# Mutating a nanobody against a Myxococcota carrier domain-containing protein

The target was a carrier domain-containing protein from Myxococcota, possibly just one domain of it: MALPTLTKESLIEQLEVHARDDLGDIDEDTELFSSGLIDSFAMVELLVFLERHTGTKLGPEDIDLDNLDTIGRILKFVDSRKRR

The starting nanobody, numbered sequentially along its chain, was: QVQLQESGGGLVQAGGSLRLSCTTSGFTSDDLVMSWFRQAPGEEREFVGEILIFGGSTRYADSVKGRFTISRDNAKNTFYLQMNSLKTEDTAVYYCARLSLESGGLYGLAAYDPWGQGTQVTVSS

Computed backbone of the complex, before any changes:
Amino acid sequence: MALPTLTKESLIEQLEVHARDDLGDIDEDTELFSSGLIDSFAMVELLVFLERHTGTKLGPEDIDLDNLDTIGRILKFVDSRKRR
Amino acid sequence: QVQLQESGGGLVQAGGSLRLSCTTSGFTSDDLVMSWFRQAPGEEREFVGEILIFGGSTRYADSVKGRFTISRDNAKNTFYLQMNSLKTEDTAVYYCARLSLESGGLYGLAAYDPWGQGTQVTVSS
Repeated sequence: MALPTLTKESLIEQLEVHARDDLGDIDEDTELFSSGLIDSFAMVELLVFLERHTGTKLGPEDIDLDNLDTIGRILKFVDSRKRR
Repeated sequence: QVQLQESGGGLVQAGGSLRLSCTTSGFTSDDLVMSWFRQAPGEEREFVGEILIFGGSTRYADSVKGRFTISRDNAKNTFYLQMNSLKTEDTAVYYCARLSLESGGLYGLAAYDPWGQGTQVTVSS
């Protein structure tokens, strides 16, 4: 059974739950952690969520703003880690 | 078990500089953030700044932006808090603390584990 596809809309919904706030009007290129839009607690929750969604353990090279600081980067990262 | 130890505190005149160190026994891939906090007598612990352990990106409280810098020395398992342009209101016990994936579901100060024992910084006028 394939995992549900994570979309921009569903990812934003998850991030707003983790941040306990509306993120406002953001797009796929809006910086999340580096801009301060989400805090470290939301980042922890995001990473826990991503491990569950992909079924994989995230290593040091995965935990990087190049992978995680925008909606677009997160979606691309998830596609690369699809569970088999 | 991960352990943290701060050092480098002391007495310094306002306008001066001081460098704090936080030495760790090591990190795992679950370890995400090393944060610096401070606590003045009778107050709650206050966030100062943080660094992503593996990515190296930093963030700071508004009260210290431009004056404090966090850095890492991977060879020595040590994080630094460089404090410049010190003010009397910077007087506090300074702590380092870790966030990890095990912190999921926790919020605020309770999410950090472990904490260091603290180092006193006193800024005189």

All structures and binding effects here were computed, and none were measured.

## CDR2 and CDR3 around target M43, P60 and F41

The first design carried L52W+Y107L+G108I. Binder L52 had rested against target M43 and L65, Y107 had lain on target R20 and F41, and G108 had only grazed that phenylalanine. The combination was predicted to be highly detrimental to binding. No reliable binding pose emerged, so contacts could not explain the loss, and the starting sequence was kept.

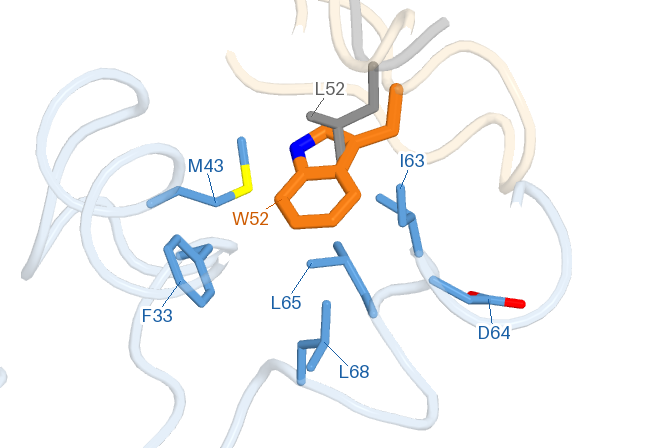
L52W is shown near target M43 and L65, with the old side chain gray, the new one orange and target residues blue. Here and below, any dashes link polar atoms that lie close in one sampled model; only those that persist from model to model count as bonds in the text.

L106Q+Y107L changed only CDR3, where L106 had brushed target F41 and E45 and Y107 had covered target R20 and F41. With these mutations, binding was likely to be poorer. The pose was uncertain. Y107L was the suspect shared with the previous design, though it was never tested alone.

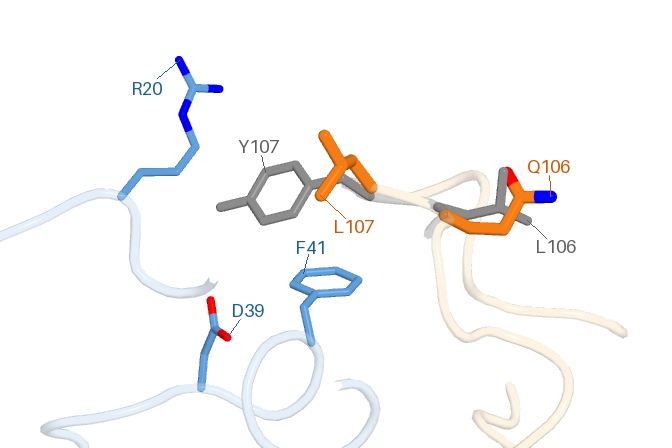
L106Q+Y107L is shown beside target R20, D39 and F41.

L52N+F54Y altered CDR2, replacing the leucine against target M43 and L65 and the ring on target P60. The predicted grip was greatly loosened. The complex could not be placed with confidence, but a polar asparagine may have suited that hydrophobic patch poorly.

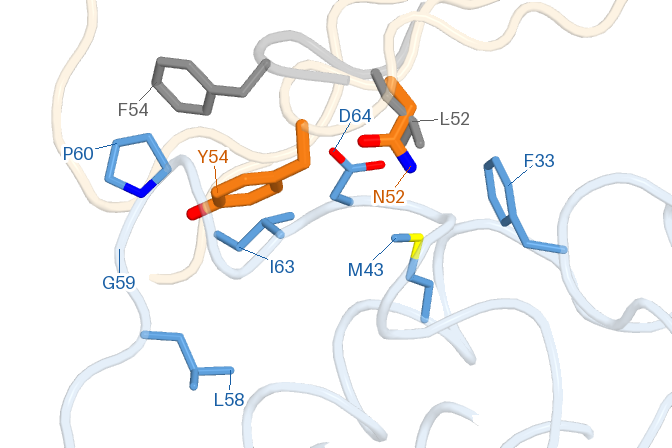
L52N+F54Y is overlaid on the earlier pose, near target M43, P60 and I63.

L52I+F54Y+L109D changed the same contacts with target M43, L65 and P60, plus CDR3 residue L109, which had no lasting partner on the target. This variant was expected to bind far less tightly than the starting design. Without a dependable pose, none of the mutations could be singled out.

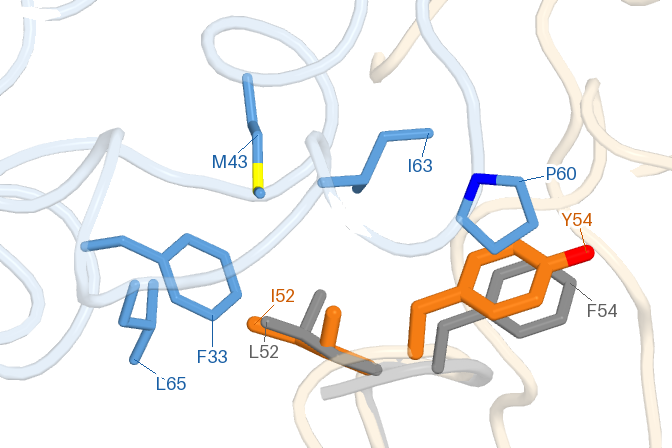
L52I and F54Y are overlaid on the earlier pose, beside target M43, P60 and L65.

F54V+S100R took the binder's ring off target P60 and put arginine at a CDR3 serine that had just reached target V44. Predicted affinity declined sharply. No clear pose resulted, although losing an aromatic face against proline, or crowding the loop with a long charged residue, could have contributed.

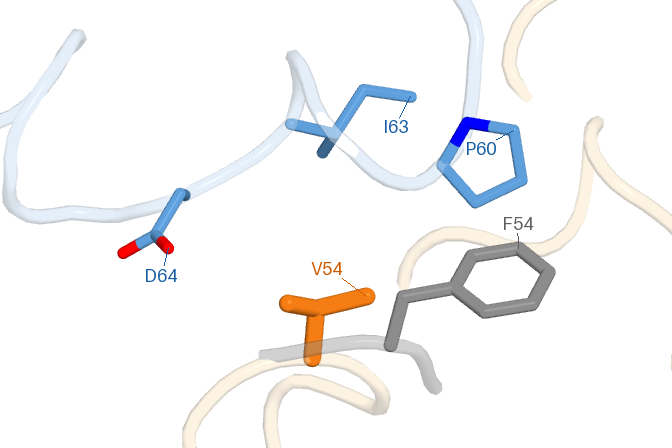
F54V is shown with target P60, I63 and D64.

G104R+L106R added two arginines to CDR3, where G104 had skimmed target V44 and E45, and L106 target F41 and E45. The variant probably bound worse, according to the prediction. R104 reached target V48, but R106 found no stable partner, and neither paired with the nearby target glutamates. Binder L99 also lost target F41, and Y107 lost target R20, suggesting a disturbed loop.

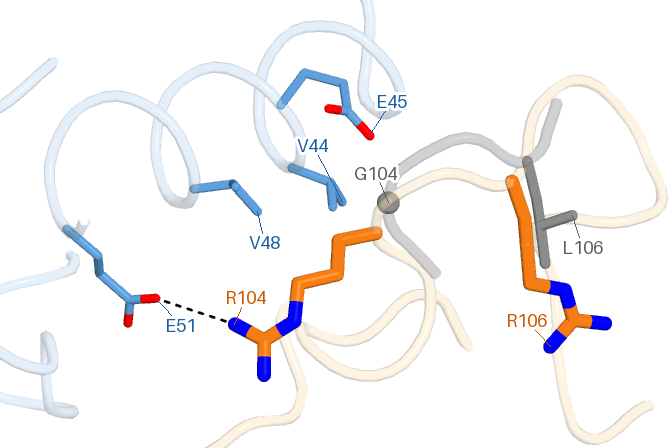
G104R+L106R is shown near target V44, E45, V48 and E51.

## Contacts around target I38, S40 and P60

S29D+L99S changed a CDR1 serine lying against target G59 and P60, and a CDR3 leucine spanning target S40, F41 and V44. The pair was predicted to be very harmful to binding. There was no trustworthy pose to inspect, but serine would plausibly have left much of the leucine's hydrophobic footprint uncovered.

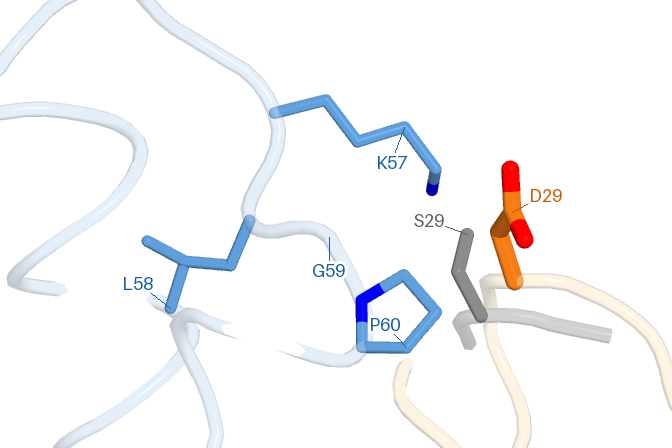
S29D is shown beside target K57, L58, G59 and P60.

Next came R59A+G108K+Y112L. Binder R59 had hydrogen-bonded to the backbone of target I38, while Y112 had pressed on target F41 and G108 had touched it lightly. Once these mutations were made, binding was likely to be much poorer. The pose was unresolved, and losing the backbone bond or the aromatic contact remained only a possible cause.

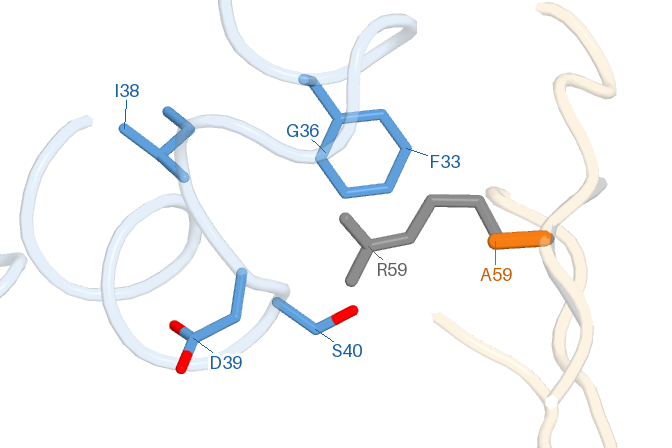
R59A is overlaid on the earlier pose, near target F33, I38 and D39.

R59N+L99W shortened the binder residue that bonded to target I38 and enlarged the one on target S40, F41 and V44. The modelled grip became far weaker, with no convincing pose. Asparagine may have been too short to reach the backbone, or tryptophan too large for its site.

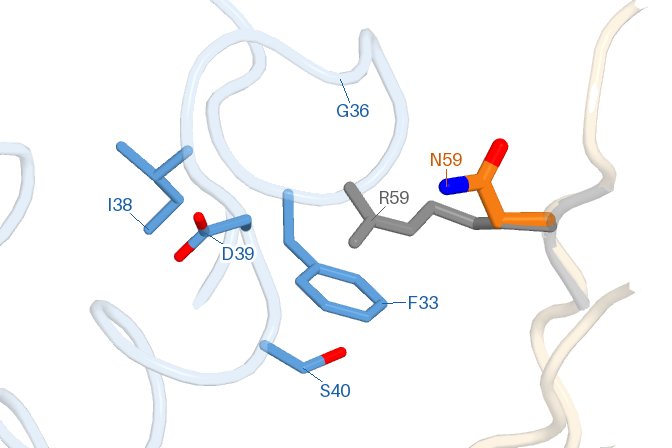
R59N is overlaid on the earlier pose, beside target G36, I38 and S40.

## The target's I63 patch and E51 helix

G55L+L101K gave a side chain to a CDR2 glycine that had scarcely met target I63, and added charge at a CDR3 leucine resting on target L47. This variant was expected to bind far more tightly than the start, and became the best design so far.

L55 spread across target F33, I63, D64 and L65, while K101 formed a salt bridge with target E51 and a hydrogen bond to the backbone of target L58. Binder R59 gained a bond to the backbone of target F33, and binder D30 no longer sat close to the like-charged target E51. Both hydrophobic coverage and charge pairing probably helped, but their shares could not be separated.

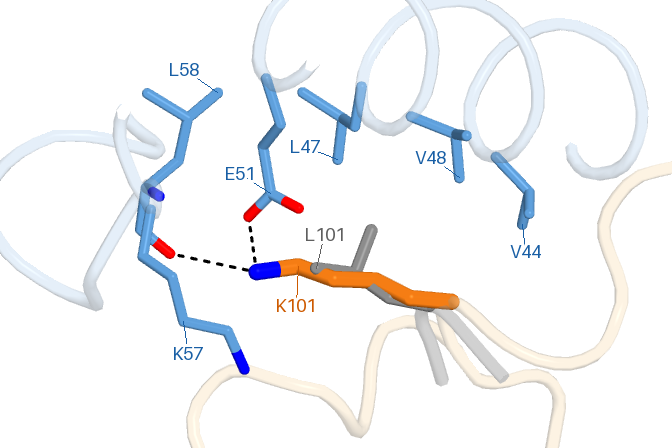
L101K is shown among target L47, V48, E51 and L58.

On that background, F54L+L99W replaced the ring on target P60 and I63 and the leucine on target S40, F41 and V44. Computed affinity fell steeply, and no reliable pose remained. As in earlier designs, removing the ring at binder position 54 or adding bulk at 99 could have been responsible.

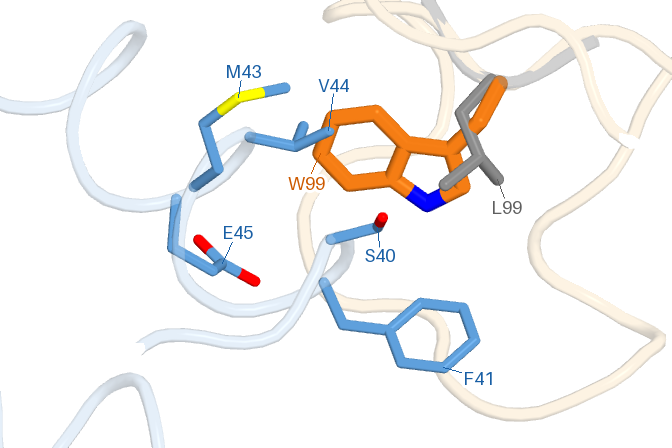
L99W is overlaid on the earlier pose, against target S40, F41 and V44.

F54Y+G104A added a hydroxyl to the ring on target P60 and I63, and a methyl to the glycine grazing target V44 and E45. The variant was predicted to bind better, and both mutations were carried forward. Y54 kept the same partners, while A104 gained target V48. That small hydrophobic contact was a plausible reason, though not isolated. Tyrosine's acceptance here suggested that the earlier F54Y designs had suffered from their other mutations or their background.

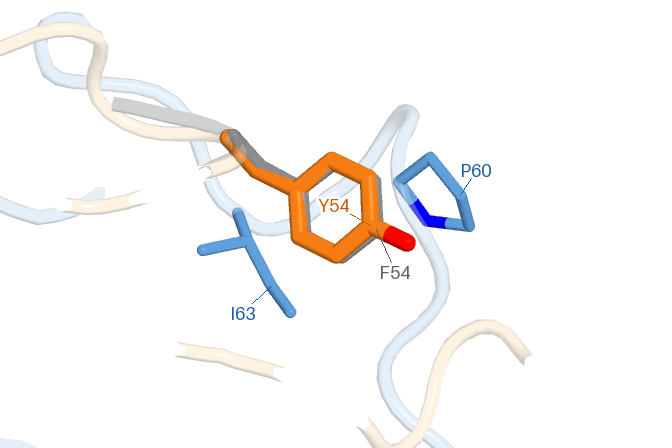
F54Y is shown against target P60 and I63.

## CDR1 and the surface from target S40 to K57

D30E+E50T lengthened the CDR1 acid paired with target K57 and shortened the CDR2 residue hydrogen-bonded to target S40. Applied to the best design so far, this was predicted to be detrimental. E30 kept the salt bridge, but T50 hardly reached target S40, making the lost hydrogen bond the likelier cost.

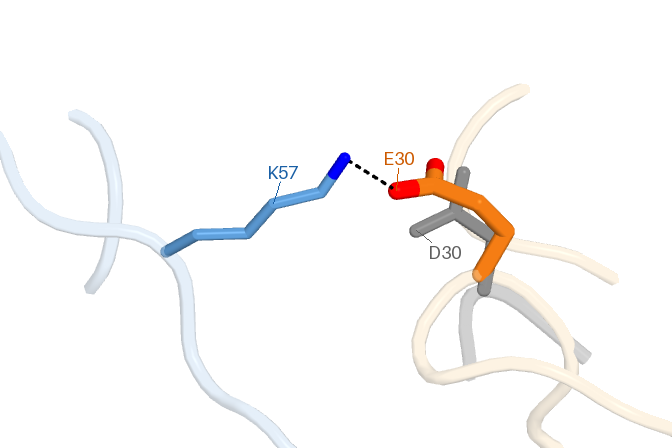
D30E is shown next to target K57.

In S29T+L32P+Y112V, the binder's serine had touched target P60, its leucine target V44 and L47, and its tyrosine target F41. With all three replaced, binding was likely to be far poorer. T29 gained a bond to the backbone of target L58 and P32 met target M43 and L47, but V112 lost steady contact. Binder R59 also let go of target I38, and L99 of target S40 and V44. The gains apparently could not offset these widespread losses.

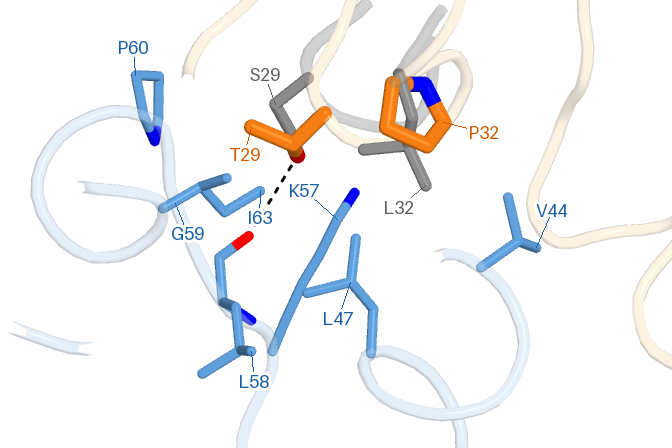
S29T and L32P are shown with target V44, L47, L58 and P60.

## The target's L65 patch and the surroundings of F41

L55Y+L99Y+Y107W enlarged three binder residues. L55 had covered target F33, M43 and I63 through L65, L99 target S40, F41 and V44, and Y107 target R20 and F41. The computed grip was loosened considerably. Yet nearly all those contacts survived, and Y99 added hydrogen bonds to target S40 and the backbone of F41. The contacts did not explain the result, though crowding was possible.

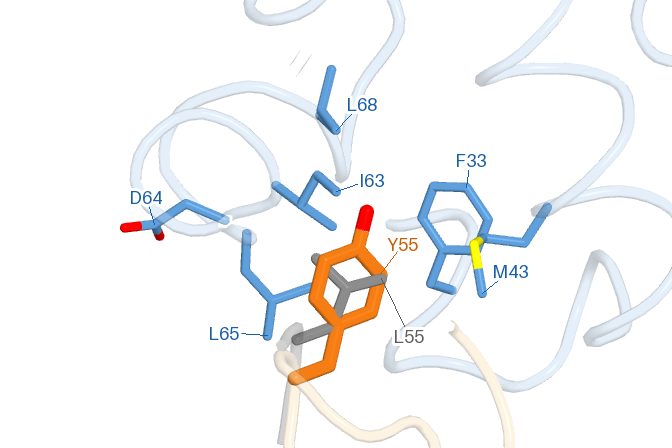
L55Y is shown among target F33, M43, I63 and L65.

L52I+S57V+Y107R changed the leucine on target M43, a CDR2 serine in faint contact with target F33, S34 and L65, and the tyrosine on target R20 and F41. This variant was expected to bind more tightly than the best design so far, and replaced it.

I52 made only glancing contacts, while V57 settled on target L65. R107 retained the tyrosine's partners and added a salt bridge to target D39 and a hydrogen bond to the backbone of target H18. Its long chain and charged tip may together have outweighed repulsion from target R20, although the gain belonged to the whole set.

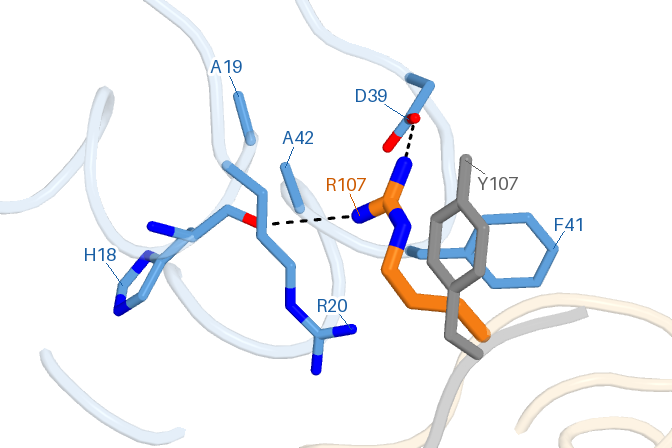
Y107R is shown with target H18, R20, D39 and F41.

D30E+V33L+S103N followed. Binder V33 had sat against target S40, while D30 and S103 had only marginal contact with target K57 and V44, respectively. Predicted affinity dropped substantially. E30 formed a salt bridge with target K57 but approached the like-charged E51, L33 reached target M43 as well as S40, and N103 had no consistent partner. Repulsion or crowding near S40 might have been the cause.

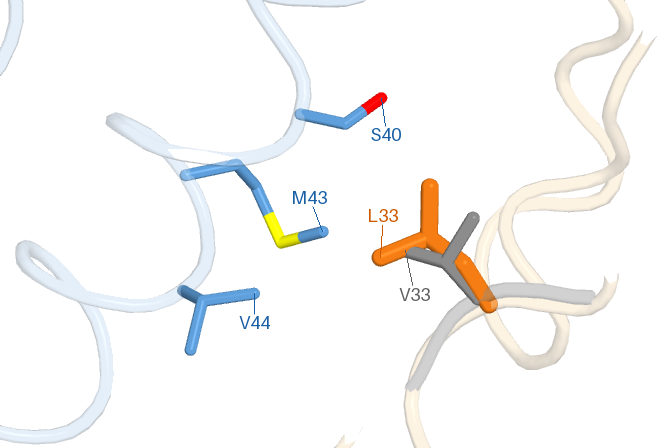
V33L is shown beside target S40, M43 and V44.

I52V+L106V+A111M changed an isoleucine brushing target S40 and M43, a leucine brushing target F41, and an alanine seated on that ring. The variant was predicted to bind much worse. V52 met target M43, V106 grazed target E45, and M111 stayed on F41. Despite some new contacts elsewhere, binder R59 and R107 lost their bonds to the backbones of target F33 and H18, perhaps because the loops shifted.

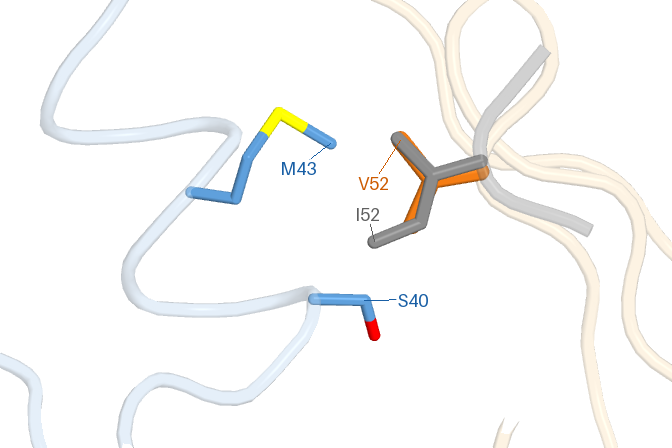
I52V is shown near target S40 and M43.

## What this target wanted from a binder

The best design overall carried L52I+F54Y+G55L+S57V+L101K+G104A+Y107R. It had a confidently modelled interface and was predicted to bind far better than the start.

Its sequence was: QVQLQESGGGLVQAGGSLRLSCTTSGFTSDDLVMSWFRQAPGEEREFVGEIIIYLGVTRYADSVKGRFTISRDNAKNTFYLQMNSLKTEDTAVYYCARLSKESAGLRGLAAYDPWGQGTQVTVSS

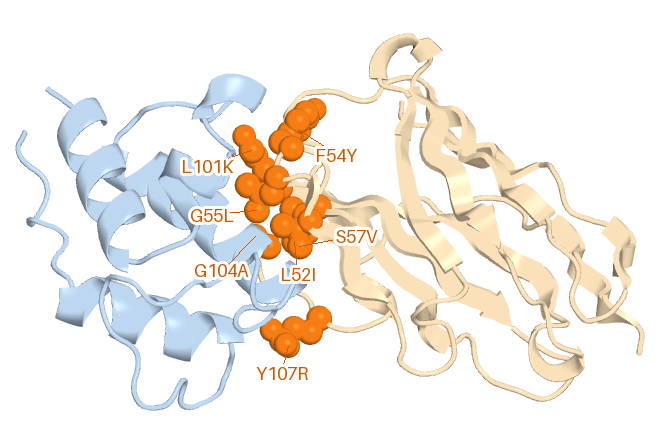
The final complex is shown with the target pale blue, the binder pale orange and the side chains that differ from the start as orange spheres.

The predictions favored closely fitted hydrophobic coverage of two patches. In CDR2, that meant an aromatic ring at 54 on target P60 and I63, leucine at 55 across target F33, I63 and L65, and valine at 57 on L65. Along the target helix from S40 to V48, it meant aliphatic binder residues L32, V33, L99 and A104, with A111 and Y112 against target F41.

Around those patches, the predictions favored long polar side chains with specific partners: binder K101 with target E51, R107 with target D39, E50 with target S40, and R59 with the backbone of target F33 and I38.

They disfavored designs that put serine or an aromatic at binder position 99, removed the ring at 54 or 112, shortened 50 or 59, or added charge without a partner. Because mutations always came in groups, these preferences remained inferences, and extra contacts alone did not ensure better predicted binding.